Nanobody variants modelled against a DUF4286 domain-containing protein

The target was a DUF4286 domain-containing protein with the sequence: MDVIAYEVNLFVQQAILDEYRPWLDAHVRAMCALPGFLGAEWFERSDPAAADDEVVFCVHYRLTDEAALADYFRDHAAHMRADGVARFGDRFRADRRVLRSLARY

The starting nanobody, numbered sequentially along its chain rather than by an antibody scheme, was: EVQLVESGGGLVQPGGSLTLSCAASGFTSKKINYAWYRQAPGKKRELVAGVTFLGKTYYMDSVKGRFTISRDNAKNSVYLQMNSLRAEDTAVYYCAAVDLEGGDRWYWGQGTLVTVSS

All structures and changes in binding described here were predicted by computation, and none was measured.

The first candidate, W106L in CDR3 of the nanobody, gave a large predicted loss of affinity against the starting sequence, which served as the initial reference. W106 had rested against V85 in a target helix and against G89 and D90 in the loop that follows it. With leucine in its place, the nanobody could not be positioned reliably on the target. The broad indole ring probably spanned a surface that the smaller side chain could not cover.

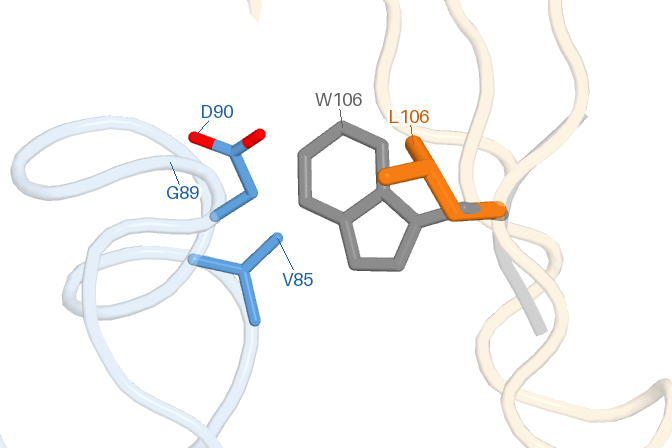
W106L is overlaid on the reference pose, with the old side chain in gray, the new one in orange and target residues V85, G89 and D90 in blue. These views use one predicted model apiece and draw its polar contacts as dashes; the text goes by what most predictions agree on, which may be fewer bonds.

N33Y/Y58K, which altered CDR1 and CDR2 together, was expected to reduce affinity. N33 had touched target A82 and hydrogen-bonded to its backbone, whereas Y33 lay against V85 and A86. Y58 had formed a hydrogen bond with target D83 and packed against A86 and R87. K58 instead bonded to the backbone of R87 and brought its positive charge near target R91. Elsewhere in the nanobody, L100 reached target A78, the G102 backbone bonded to target R81, and V98 lost contact with target V85. Removal of the ring at 58 and charge repulsion may have outweighed the new contacts, although the effects of the two mutations could not be separated.

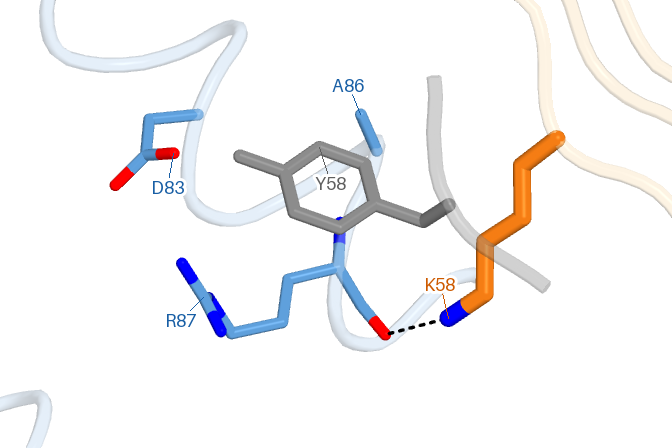
The Y58K mutation is shown beside target D83, A86 and R87.

For T52M in CDR2, the predicted loss was large. T52 had sat against A82 on the target helix, and the methionine variant yielded no dependable model of the complex. An alanine lets a partner come close to the helix backbone, so a space that suited the short threonine may have been too tight for a longer side chain.

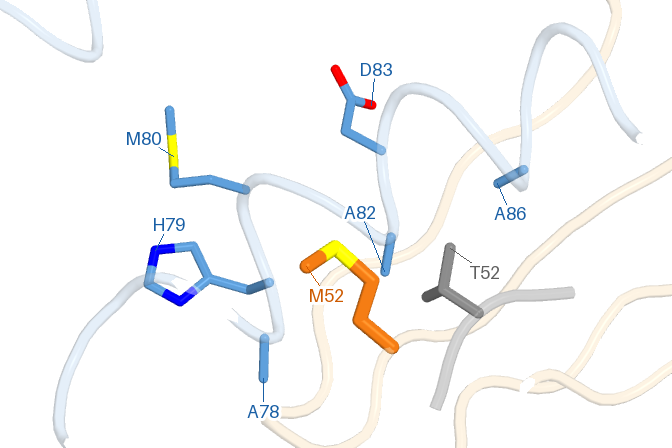
T52M is shown with target A78, H79, M80, A82, D83 and A86.

Y58K/L100H was expected to reduce affinity sharply. In the reference, L100 of CDR3 covered target A82 and V85 and bonded to R81 through its backbone, while Y58 engaged target D83, A86 and R87. The variant's placement was too uncertain for new contacts to be assigned. Both mutations put more polar groups against a largely nonpolar face of the helix, which could explain the result without implicating either one alone.

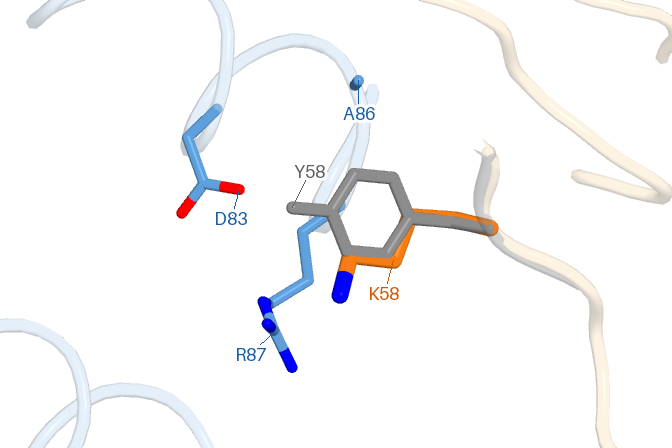
Y58K is superimposed on the reference pose near target D83, A86 and R87.

Y58Q/W106L produced a large predicted loss, again without a reliable binding geometry. It removed two aromatic side chains, one from target D83, A86 and R87 and the other from V85, G89 and D90. Because W106L had been very damaging by itself, this candidate said little about glutamine at 58.

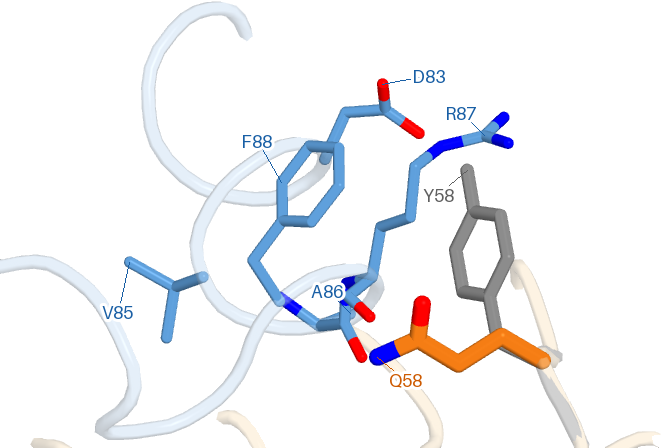
Y58Q is placed on the reference pose with target D83, V85, A86, R87 and F88.

N33V in CDR1 was expected to enhance affinity. Valine gave up the asparagine's hydrogen bond to the backbone of target A82, but it stayed against that residue and also reached V85 and A86. These three residues form a small hydrophobic patch on one side of the helix. A compact nonpolar side chain probably suited it better than an amide, which must shed bound water on burial. The N33V variant became the reference.

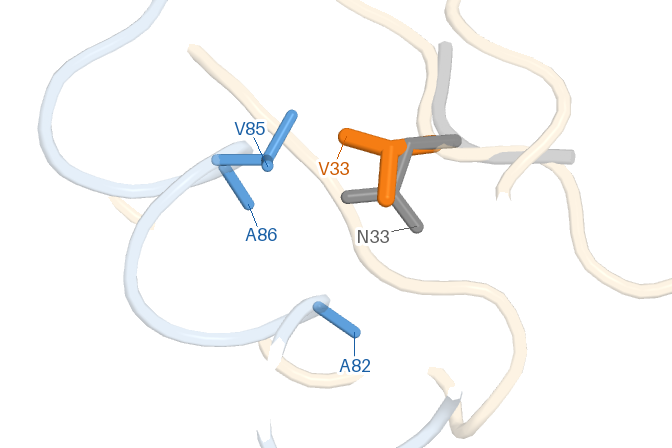
N33V is shown facing target A82, V85 and A86.

L54E in CDR2 left predicted affinity essentially unchanged. L54 had leaned on target H79, and glutamate kept that contact while adding a hydrogen bond to the same residue. The new bond may only have repaid the cost of partly desolvating a carboxylate. The reference was retained.

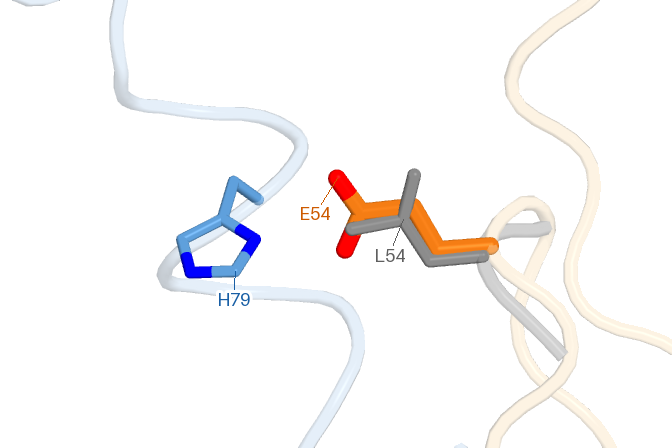
L54E is shown next to target H79.

With Y58I, a large loss was predicted. Isoleucine still touched target A86 and R87 but could not make the tyrosine's hydrogen bond to D83. It also replaced a flat ring with a shorter, branched side chain, so either the missing bond or the altered shape could have been responsible.

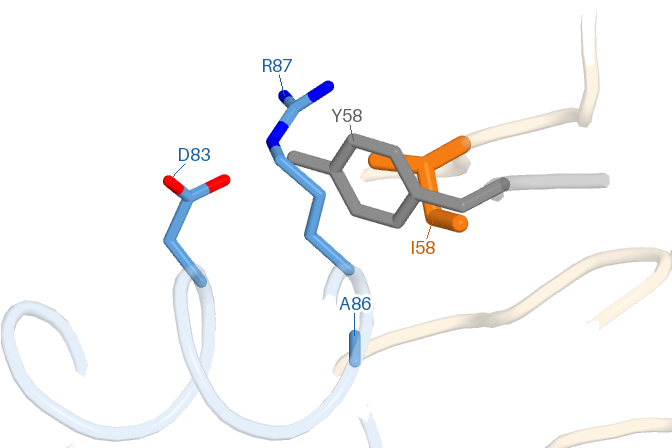
Y58I is shown with target D83, A86 and R87.

L54V/Y58F made no appreciable difference to predicted affinity and was not carried forward. The shorter V54 had no stable contact with the target, where leucine had reached H79. F58 remained against target A86 and R87 without a bond to D83. Both interactions therefore appeared dispensable, at least in this combination. Since phenylalanine and isoleucine both lack the hydroxyl, the predicted loss with Y58I more likely reflected removal of the aromatic ring.

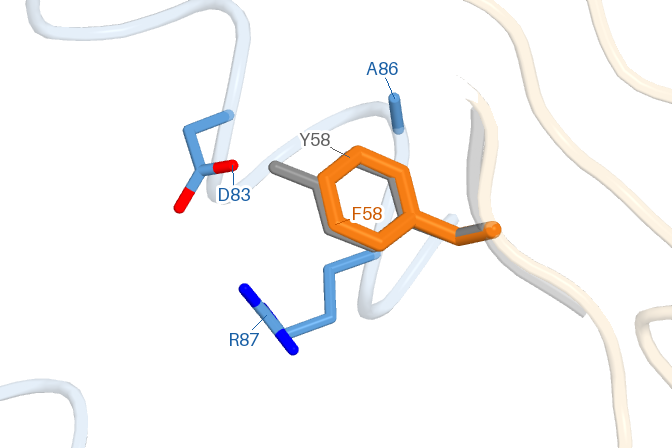
The Y58F mutation is drawn alongside target D83, A86 and R87.

Y58I/D104N was expected to reduce affinity greatly, and no trustworthy pose emerged. D104 in CDR3 had formed salt bridges with target R81 and R96, which a neutral asparagine cannot reproduce. Y58I alone had already brought a large predicted loss, however, so the value of the charge at 104 remained unresolved.

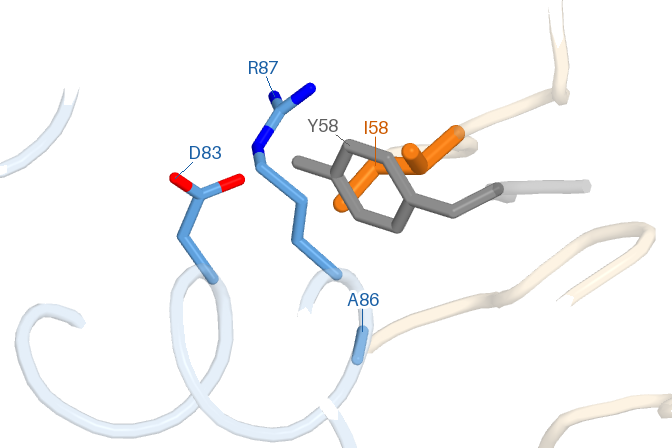
Y58I from the Y58I/D104N candidate is shown with target D83, A86 and R87.

Y58S led to a large predicted loss. Serine hydrogen-bonded to the backbone of target A86 and touched R87, but the bond to D83 and the packing against A86 were gone. Nearby, nanobody K56 gained a packing contact with target D83. A hydroxyl on so short a side chain was apparently no substitute for the surface of a ring.

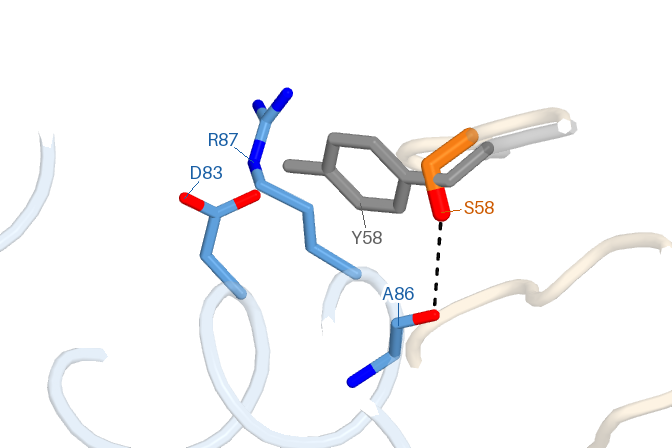
Y58S is shown near target D83, A86 and R87.

L100Y in CDR3 was expected to reduce affinity severely. In the N33V reference, L100 lay against target A78 and A82 and bonded to R81 through its own backbone. Y100 instead packed against R81, A82 and V85 and bonded to the R81 backbone. At the same time, nanobody V33 lost contact with target V85, and D104 lost its salt bridge to target R96. The bulkier ring may have made its contacts at the expense of neighbouring ones.

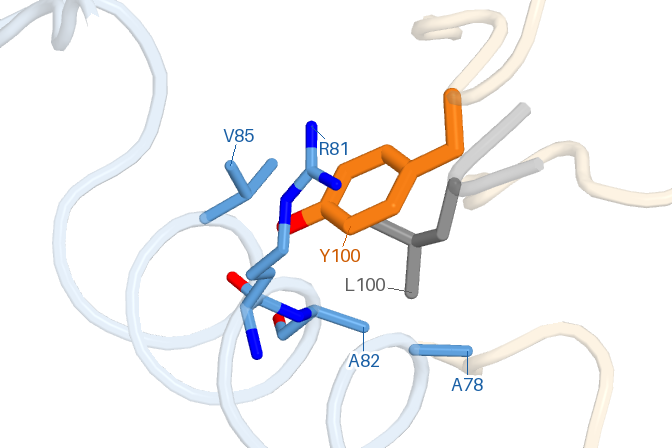
L100Y is shown among target A78, R81, A82 and V85.

V98F, also in CDR3, gave a predicted gain. Valine and phenylalanine both contacted only target V85, and nanobody framework residue Y37 lost its hydrogen bond to target D90, so the contacts did not by themselves explain the improvement. The larger side chain may have covered V85 more completely or supported the conformation of CDR3. N33V/V98F became the reference.

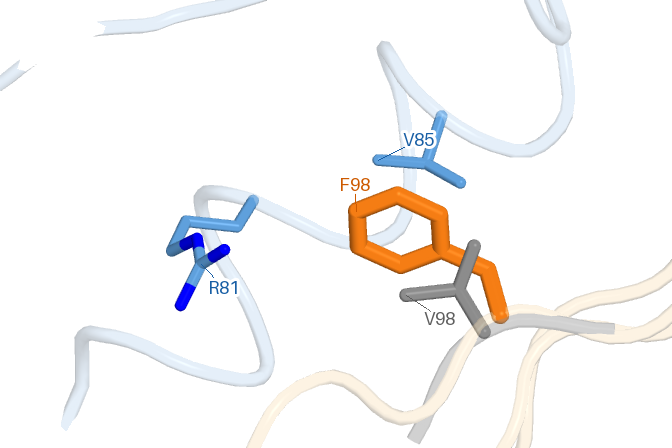
V98F is shown with target R81 and V85.

F53H/L54E, at adjacent CDR2 positions, was expected to enhance affinity. F53 had covered target A78, H79 and A82, whereas H53 touched only A78. E54 kept the leucine's contact with target H79 and added a hydrogen bond to it. In CDR3, D104 exchanged its salt bridges with target R81 and R96 for contacts with R93 and A94 on a target strand. L54E alone had been neutral in an earlier background, which suggested a contribution from H53 or from the pair together, but F53H was never examined alone. Both mutations were carried into the reference.

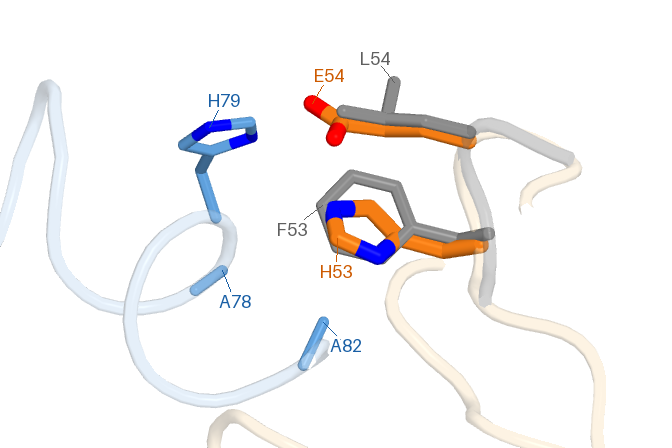
F53H and L54E are shown with target A78, H79 and A82.

Predicted affinity was about the same with Y58H. Histidine preserved both the hydrogen bond to target D83 and the packing against A86 and R87, although nanobody L100 no longer reached target V85. This fitted the inference that position 58 needed a flat aromatic ring more than tyrosine in particular. The reference kept Y58.

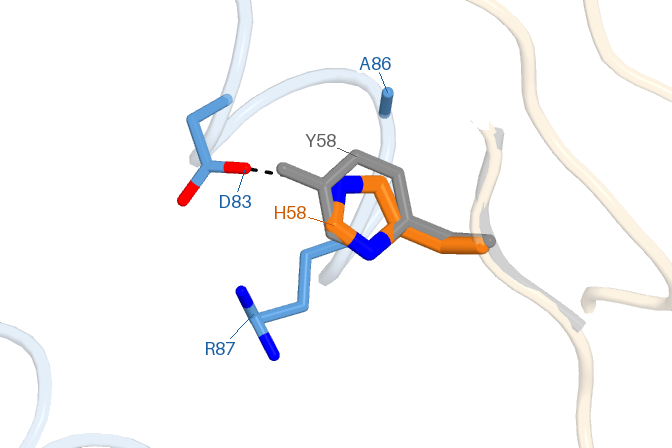
Y58H is drawn beside target D83, A86 and R87.

L100F resulted in a predicted loss. In this reference, L100 contacted target A78, R81, A82 and V85 and made its backbone hydrogen bond to R81. Phenylalanine kept the packing against R81, A82 and V85 but lost both A78 and the hydrogen bond. Nanobody D104 left target R93 and A94, giving up a bond to the A94 backbone, and recovered its salt bridges with R81 and R96. As with tyrosine, a rigid ring seemed to fit this site less well than leucine, and the restored salt bridges did not make up the difference.

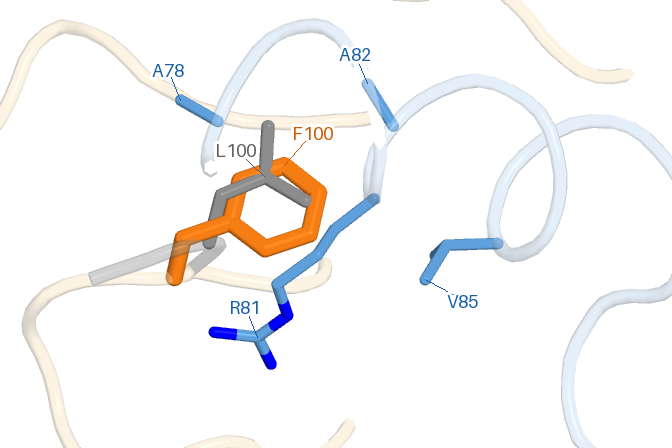
L100F is shown against target A78, R81, A82 and V85.

W106L, now introduced into the N33V/F53H/L54E/V98F reference, was expected to reduce affinity drastically. The tryptophan had still covered target V85, G89 and D90, and without it the complex could not be modelled with confidence. The predicted gains elsewhere had apparently not relieved the dependence on this side chain.

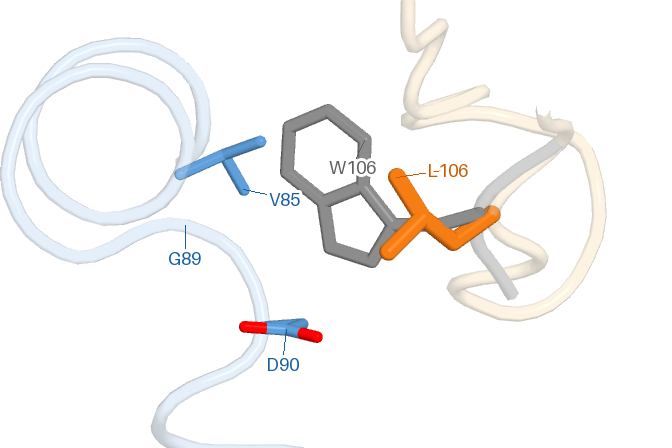
W106L is overlaid on the pose of its reference with target V85, G89 and D90.

The best design overall was N33V/F53H/L54E/V98F, which had a confidently modelled interface and a large predicted gain over the starting nanobody. Its sequence was: EVQLVESGGGLVQPGGSLTLSCAASGFTSKKIVYAWYRQAPGKKRELVAGVTHEGKTYYMDSVKGRFTISRDNAKNSVYLQMNSLRAEDTAVYYCAAFDLEGGDRWYWGQGTLVTVSS

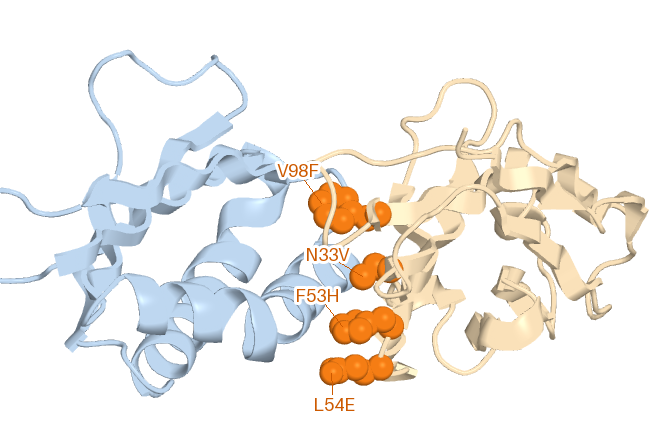
The whole final complex is shown with the target in pale blue, the nanobody in pale orange and the side chains of V33, H53, E54 and F98 as orange spheres.

Taken together, the predictions favored a binder that covered the nonpolar helical face formed by target A78, A82, V85 and A86 with side chains of closely matched size. These were a compact valine at nanobody position 33, a short threonine at 52, phenylalanine at 98 and leucine at 100, with tryptophan at 106 extending onto the target loop at G89 and D90. Position 58 favored an aromatic ring against target A86 and R87, with tyrosine, histidine and, alongside L54V, phenylalanine all accepted. Position 54 was more permissive, and the polar pair H53/E54 was favored near target A78 and H79. Salt bridges from nanobody R45 to target D90 and from K56 to target D83 bordered this surface, although neither was tested by mutation. The predictions disfavored leucine at 106, methionine at 52, aromatic residues at 100 and non-aromatic residues at 58, and an added hydrogen bond or salt bridge did not by itself signal a better design.